# Nanobody designs against a Micromonospora glyoxalase-like domain-containing protein

Target sequence: MDEQITPILRTDNAEAAVAWYGRLGFTKDWEHRFEPDLPLFVSISRGPMRIFLSEHKGDARPDTLLYLSVHDIDAVAAEFGLSVQQAPWGPEIEVRDPDGNRLRLGATQS

Starting nanobody, numbered sequentially along the chain: QVQLVESGGGLVQAEGSLRLSCLVSGDIPYPYMLGWYRQAPGKQREFVARIFGGGEINYADSVRGRFTISKDNSKKTLYLQMGSLQPEDTAVYYCRLYSFEDYWGQGTQVTVSS

Predicted complex (target, then binder):
């Protein structure tokens, strides 16, 4: 089994966040709520990319930045009404999720 | 397998203090919570305190300000520091680990005499 990294992102509303990340092609893998009145914790994935979304205050700080190398940067730019920027390292866009986390997307070479 | 072993219970006079410990063995998947619950004779088990894997803590109103939950990840141990103990705190105290599976310890008796 290969080693993996899974970022945990802070969200105040995981259900809304799951819907938003759906626009980037992520799907929900599972969710966990320890009791009906406690915060929600959700796993989402897109291909090999997995992100945890946590409503728990102790898990993650807000305003986290992730860099994603994706095959569909033009499709994402169109979905969010953005123009792809040409950075020295290649095409790039940045989107902000509902909680202020930043996703900086670049095109993958493979 | 996960196992939970409580210790530190006993007899103490009112206004006294006790520290409960719970040793956790086995692997703990994320996300998780560790907690203390108690059951007095003839009553239902009630929540006392919990700490999540990320460090967030909740207390029952009846113990807020008197009890402190903490964990030591290196020792795989959950603690409950109980101060200003009253006869109403008399109960069997249970350690709980809840993740995708729910594990409970055997309980440790705390008796507070007036």
């Amino acid at each position: 089994m290969d080693e993996q990294i899974t970022p945990i992102l802070r969200t105040d509303n995981a259900e809304a966040a799951v819907a938003w990340y759906g626009r980037l092609g992520f799907t929900k893998d599972w969710e966990h709520r320890f009791e009906p009145d406690l915060p929600l914790f959700v796993s989402i994935s897109r291909g090999p990319m997995r992100i945890f979304l946590s409503e728990h205050k102790g898990d993650a700080r807000p305003d986290t930045l992730l860099y994603l190398s994706v095959h569909d940067i033009d499709a994402v730019a169109a979905e969010f009404g953005l123009s792809v920027q040409q950075a020295p390292w290649g095409p790039e866009i940045e989107v902000r999720d509902p909680d202020g986390n930043r996703l900086r997307l670049g095109a993958t070479q493979s | 397998q996960v196992q939970l072993v409580e210790s530190g219970g006993g007899l103490v006079q009112a206004e006294g203090s006790l520290r409960l410990s719970c040793l956790v063995s086995g692997d703990i998947p994320y996300p998780y919570m560790l907690g203390w619950y108690r059951q007095a004779p003839g009553k239902q088990r009630e929540f006392v305190a919990r700490i999540f894997g990320g460090g967030e803590i909740n207390y029952a109103d009846s113990v807020r300000g008197r009890f402190t939950i903490s964990k030591d990840n290196s020792k795989k141990t959950l603690y409950l520091q109980m101060g200003s103990l009253q006869p109403e705190d008399t109960a069997v105290y249970y350690c709980r680990l809840y993740s995708f599976e729910d594990y409970w310890g055997q309980g440790t008796q705390v008796t507070v005499s007036s």

All structures and binding outcomes here came from computational predictions of the complex, and none was measured.

Design 1. The starting nanobody, the first template, received proline 31 to glutamine, glycine 54 to histidine, glutamate 56 to isoleucine and asparagine 58 to methionine. These mutations greatly weakened the predicted association. In CDR1, Pro31 had rested against target Trp30, His32, Phe34 and Phe41, while Glu56 in CDR2 had hydrogen-bonded to target His56 and the Lys57 backbone. No reliable pose emerged, perhaps because polar glutamine suited the aromatic patch poorly and isoleucine could not form those bonds.

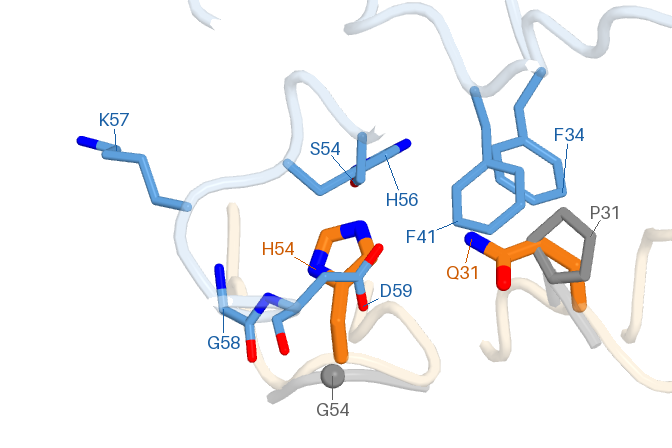
Proline 31 to glutamine and glycine 54 to histidine near target Phe34, Phe41 and Asp59, with old side chains gray, new ones orange and target residues blue. Here and below, any dashes link polar atoms that lie close in one sampled model; the description keeps to bonds found in a majority of the models.

Design 2. Tyrosine 30 to lysine, glutamate 56 to aspartate, arginine 96 to histidine and phenylalanine 100 to serine made the binder, according to the prediction, much worse at holding the target. Tyr30 had contacted target Ile8, Phe41 and Asp59. In CDR3, Arg96 had formed a salt bridge with target Glu35, and Phe100 had lain against target Trp30 and His32. The variant could not be placed confidently, possibly because it gave up both aromatic packing and a charge pair.

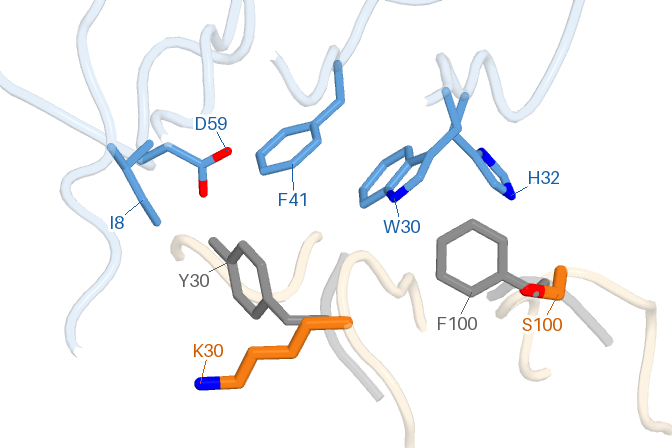
Tyrosine 30 to lysine and phenylalanine 100 to serine, with target Ile8, Trp30, His32, Phe41 and Asp59.

Design 3. Proline 31 to leucine, made alone, reduced predicted target engagement. Leucine kept a nonpolar side chain where proline had met the target's aromatic patch, but the model settled on no dependable pose. Proline restricts the backbone, so its removal may have loosened CDR1 in this template.

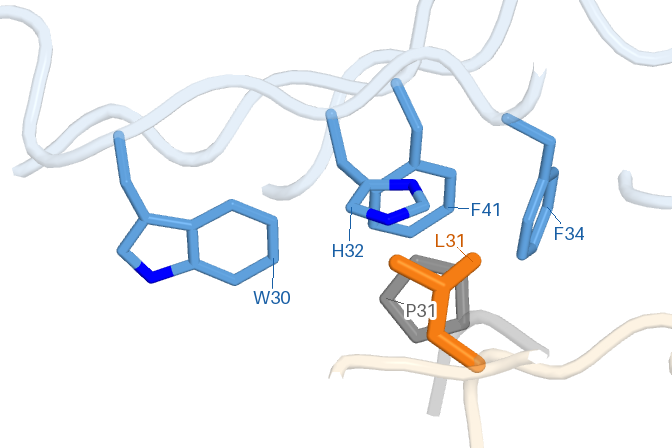
Proline 31 to leucine beside target Trp30, His32, Phe34 and Phe41.

Design 4. With proline 31 to leucine, arginine 50 to phenylalanine, serine 99 to leucine and phenylalanine 100 to serine, the computed strength of binding shrank sharply. Arg50 had leaned on target Leu38, and the Ser99 backbone had hydrogen-bonded to target His32. The new geometry was uncertain. Serine could hardly replace the ring at position 100, although any of the mutations might have contributed.

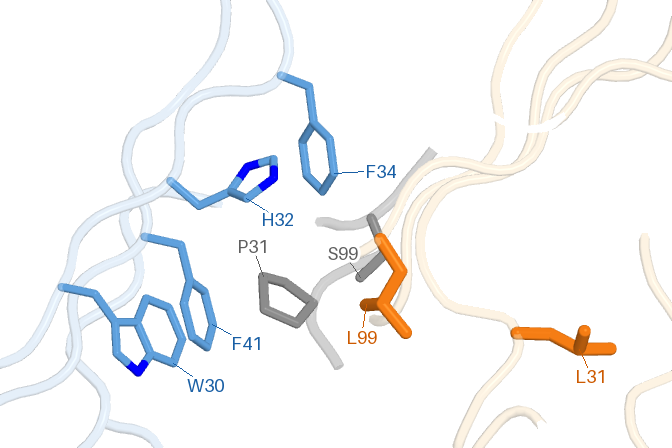
Proline 31 to leucine and serine 99 to leucine, with target Trp30, His32, Phe34 and Phe41.

Design 5. The effect of proline 29 to phenylalanine, tyrosine 32 to serine, methionine 33 to isoleucine and tyrosine 98 to leucine was to reduce predicted binding greatly. Met33 and Tyr98 had packed against target Phe34, Tyr32 had grazed it, and Pro29 had lacked a consistent partner. No trustworthy complex was obtained. Reshaping several side chains around the same target ring may have spoiled its fit.

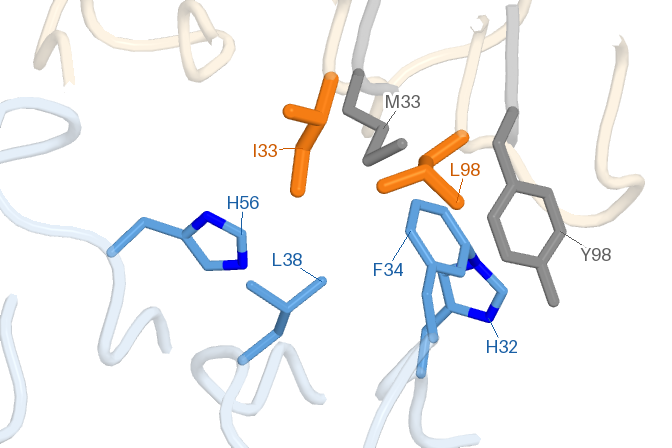
Methionine 33 to isoleucine and tyrosine 98 to leucine near target His32, Phe34 and Leu38.

Design 6. With proline 31 to leucine, tyrosine 32 to tryptophan, tyrosine 98 to serine and phenylalanine 100 to tryptophan in place, the nanobody was predicted to bind better, and it became the template. Leu31 packed against target Trp30, His32 and Phe41, and Trp100 offered a broader ring to target Trp30 and His32. Trp32 and Ser98 only brushed target Phe34. Elsewhere, target Glu35 gained a hydrogen bond from framework Tyr37 and a salt bridge from Arg50, and Glu56 settled against target Lys57, while Tyr30 lost target Ile8 and Asp59. The binder may have shifted to enclose that glutamate better. No single mutation could be credited, but since Leu31 alone had been unfavorable, the accompanying changes evidently mattered.

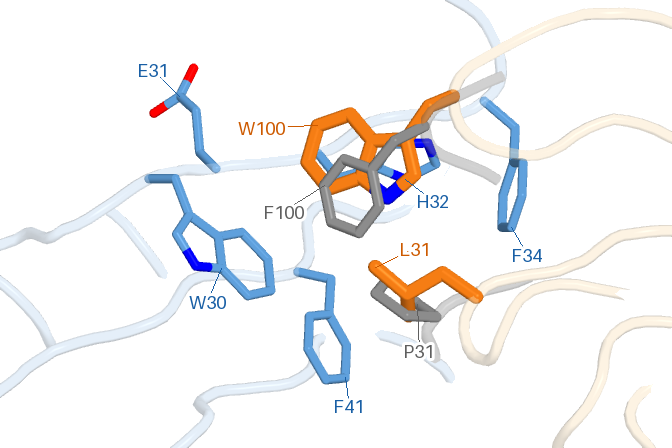
Proline 31 to leucine and phenylalanine 100 to tryptophan, with target Trp30, His32, Phe34 and Phe41.

Design 7. Relative to the new template, arginine 50 to methionine, phenylalanine 52 to glutamate, glycine 54 to glutamine and serine 98 to methionine greatly weakened the modelled association. Neutral methionine could not keep the Arg50 salt bridge to target Glu35. Binder Phe52 had nestled against target Phe34, Leu38 and His56, a largely nonpolar surface where burying a carboxylate would probably be costly. There was no reliable pose to confirm either explanation.

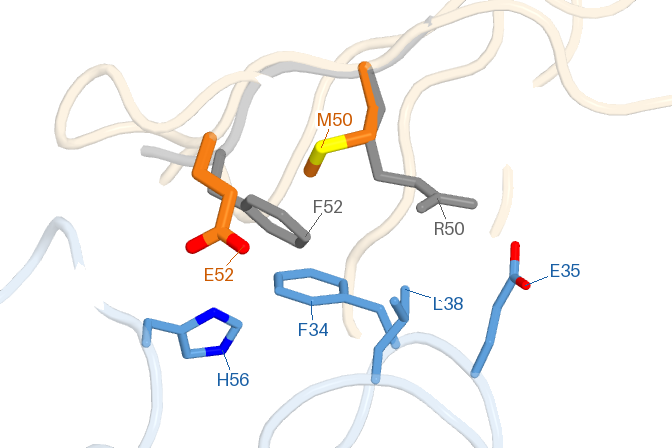
Phenylalanine 52 to glutamate and arginine 50 to methionine, with target Phe34, Glu35, Leu38 and His56.

Design 8. Leucine 31 to phenylalanine, arginine 50 to histidine, phenylalanine 52 to leucine and serine 99 to glutamate left the binder far worse at holding the target in the prediction. Its placement was unresolved. Histidine, shorter than arginine and mostly uncharged, was probably a poor partner for target Glu35, and leucine at position 52 offered no ring to target Phe34 and His56.

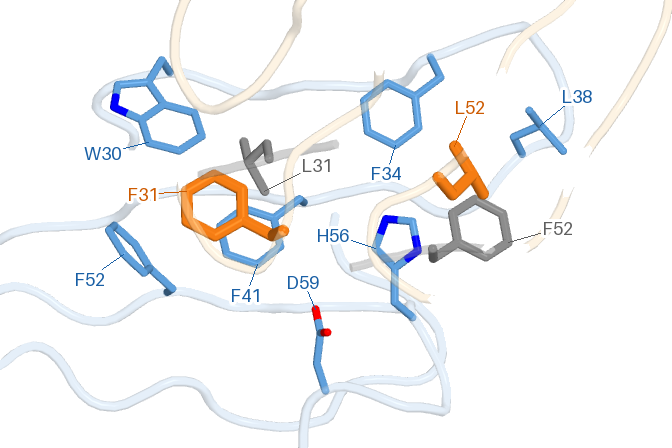
Leucine 31 to phenylalanine and phenylalanine 52 to leucine near target Trp30, Phe34, Leu38, Phe41 and His56.

Design 9. Serine 99 to threonine gave predicted target engagement comparable to the template's, and was not carried forward. The hydrogen bond to target His32 persisted, although Glu56 no longer packed against target Lys57. That bond used the backbone of residue 99, which may explain why an extra side-chain methyl group made little difference.

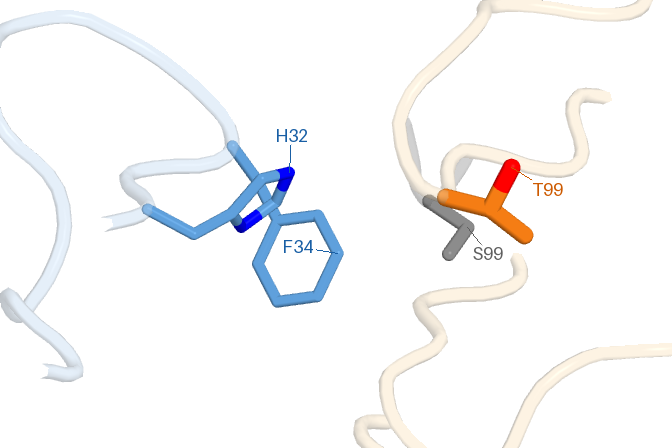
Serine 99 to threonine beside target His32 and Phe34.

Design 10. For the tyrosine 30 to tryptophan variant, the predicted strength of binding grew, and this design became the template. Tyr30 had been packing only against target Phe41, whereas the tryptophan also reached target Trp30 and Phe52. Neighboring Leu31 exchanged its contact with target Trp30 for one with target Phe34. The gain belonged to this one mutation, probably because the larger indole covered more of the aromatic patch.

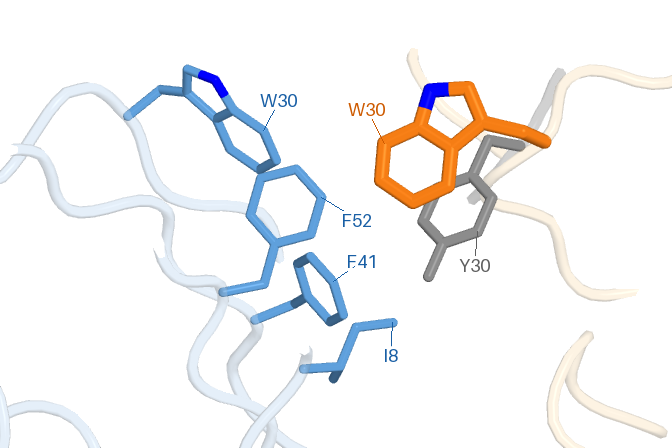
Tyrosine 30 to tryptophan, with target Ile8, Trp30, Phe41 and Phe52.

Design 11. What arginine 96 to aspartate did to predicted binding was reduce it severely. Arg96 had paired with target Glu35, and the mutant had no well-defined pose. A short, negative side chain replaced a long, positive one, presumably turning attraction into repulsion. The result singled out position 96 as important, but did not separate the lost salt bridge from the added negative charge.

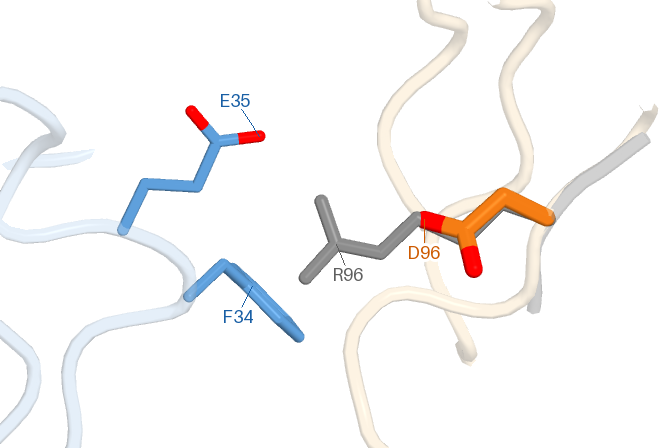
Arginine 96 to aspartate beside target Phe34 and Glu35.

Design 12. Leucine 31 to alanine, methionine 33 to glutamine, glycine 54 to leucine and arginine 96 to aspartate greatly weakened the computed association. Leu31 had contacted target His32, Phe34 and Phe41, and Met33 had also met target Phe34, so smaller or more polar replacements may have cost packing. No convincing pose was found, but Asp96 alone had already had that effect, leaving the other contributions unknown.

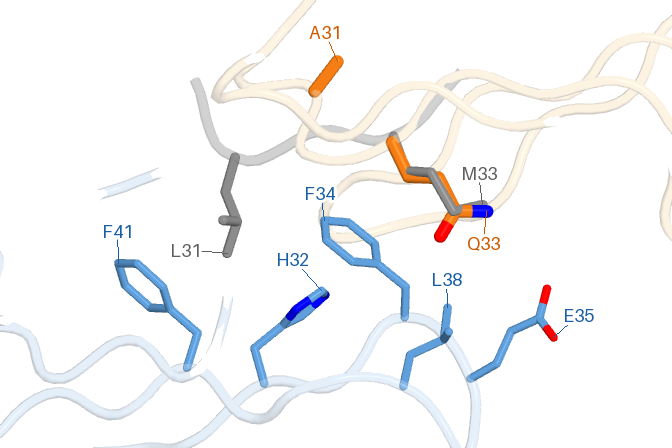
Leucine 31 to alanine and methionine 33 to glutamine near target His32, Phe34 and Phe41.

Design 13. Leucine 31 to tryptophan, methionine 33 to isoleucine, glycine 54 to asparagine and serine 98 to tyrosine made the predicted association much weaker than the template's. The new contacts could not be assigned. Tryptophan may have been too bulky for leucine's place in the aromatic patch, and branched isoleucine may have fitted target Phe34 less well than flexible methionine.

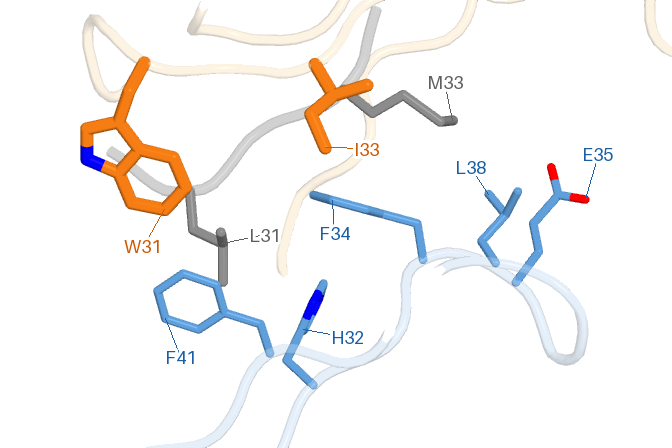
Leucine 31 to tryptophan and methionine 33 to isoleucine, with target His32, Phe34, Leu38 and Phe41.

Design 14. According to the prediction, leucine 31 to methionine, arginine 50 to leucine, arginine 96 to serine and serine 98 to methionine made the binder much worse at holding the target. Both salt bridges to target Glu35 had depended on the replaced arginines, and the variant lacked a credible pose. This suggested that losing the positive charges was costly even without adding an acid, though the methionines might also have played a part.

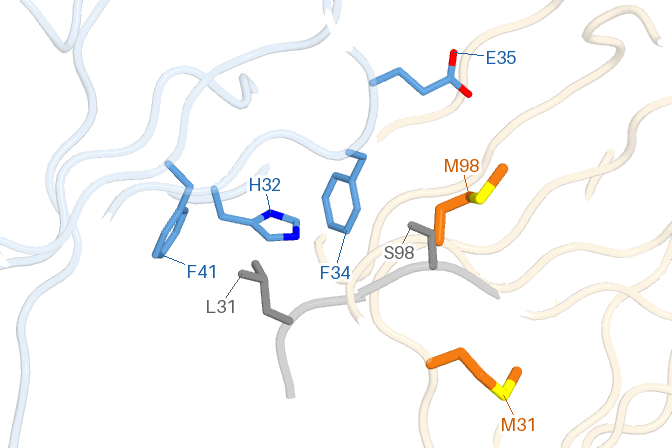
Leucine 31 to methionine and serine 98 to methionine near target His32, Phe34, Glu35 and Phe41.

Design 15. Methionine 33 to tyrosine, glycine 54 to serine, glutamate 56 to leucine and serine 98 to asparagine sharply reduced modelled target engagement. Leucine could not keep the Glu56 hydrogen bond to the backbone of target Lys57, and tyrosine may have crowded target Phe34. Gly54 had only skimmed target Gly58 and Asp59, so its contacts explained little. With the pose in doubt, the cause remained open.

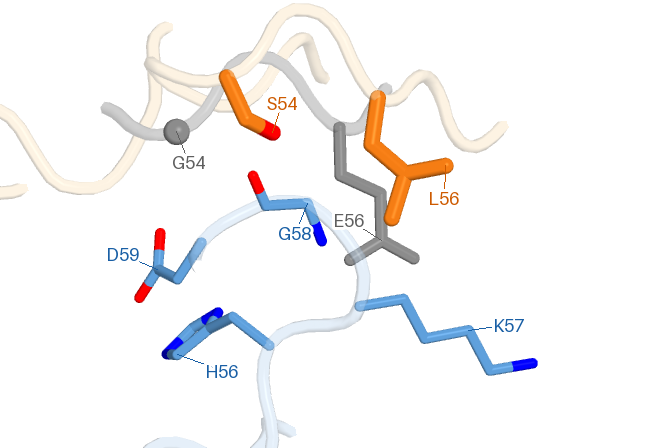
Glutamate 56 to leucine and glycine 54 to serine, with target His56, Lys57, Gly58 and Asp59.

Design 16. With tryptophan 30 to tyrosine, tryptophan 32 to serine, serine 99 to glutamine and tryptophan 100 to phenylalanine, the expected strength of binding shrank greatly. Tyr30 made no lasting contact, Phe100 kept target His32 but lost target Trp30, and Leu31 traded target His32 for target Trp30. Gln99 retained the backbone hydrogen bond, and Ser32 still grazed target Phe34. The smaller rings at positions 30 and 100 probably left too much of the aromatic patch uncovered.

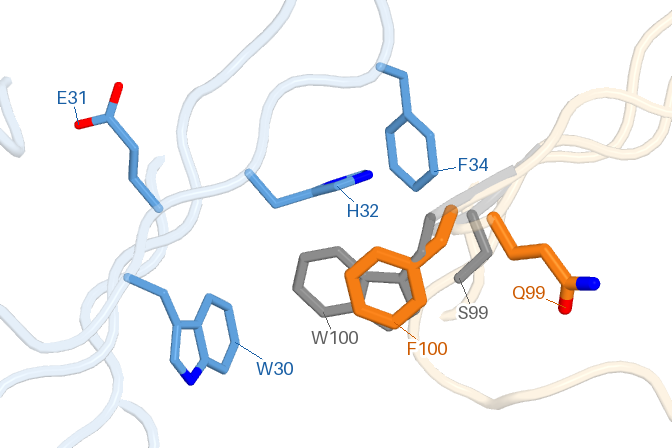
Tryptophan 100 to phenylalanine and serine 99 to glutamine near target Trp30, Glu31, His32 and Phe34.

Design 10 was the best overall and was predicted to bind far better than the starting nanobody, with moderate confidence in its modelled interface. It carried tyrosine 30 to tryptophan, proline 31 to leucine, tyrosine 32 to tryptophan, tyrosine 98 to serine and phenylalanine 100 to tryptophan.

Final sequence: QVQLVESGGGLVQAEGSLRLSCLVSGDIPWLWMLGWYRQAPGKQREFVARIFGGGEINYADSVRGRFTISKDNSKKTLYLQMGSLQPEDTAVYYCRLSSWEDYWGQGTQVTVSS

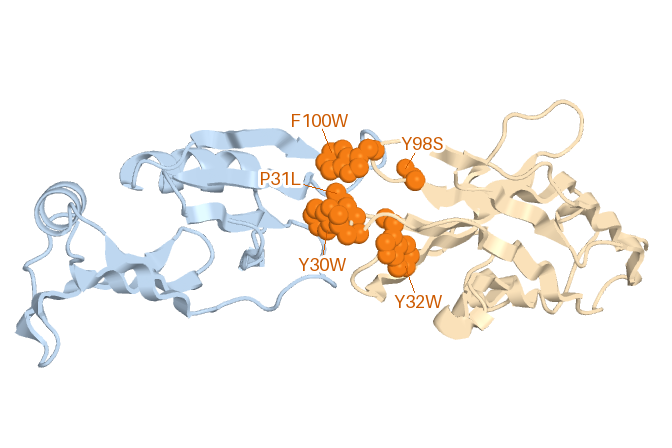
The final complex, with the target pale blue, the binder pale orange and side chains differing from the start as orange spheres.

The predictions favored broad, nonpolar coverage of target Trp30, His32, Phe34, Phe41 and Phe52. Binder tryptophans at positions 30 and 100 supplied it, along with Leu31, Met33 and Phe52. Only the gain at position 30 was isolated, and Leu31 was favored only as part of a combination. The predictions also favored positive charges and hydrogen-bond donors around target Glu35, provided by binder Arg50, Arg96 and Tyr37. Binder Glu56 added a hydrogen bond to the backbone of target Lys57, while position 99 bonded to target His32 through its own backbone and accepted serine or threonine.

The clearest thing to avoid was an acidic residue at binder position 96. Designs that shrank the rings at 30 and 100, or replaced Met33, Arg50, Phe52, Gly54 or Glu56, were also predicted to bind much worse, although those mutations always came in groups and their individual costs remained unknown.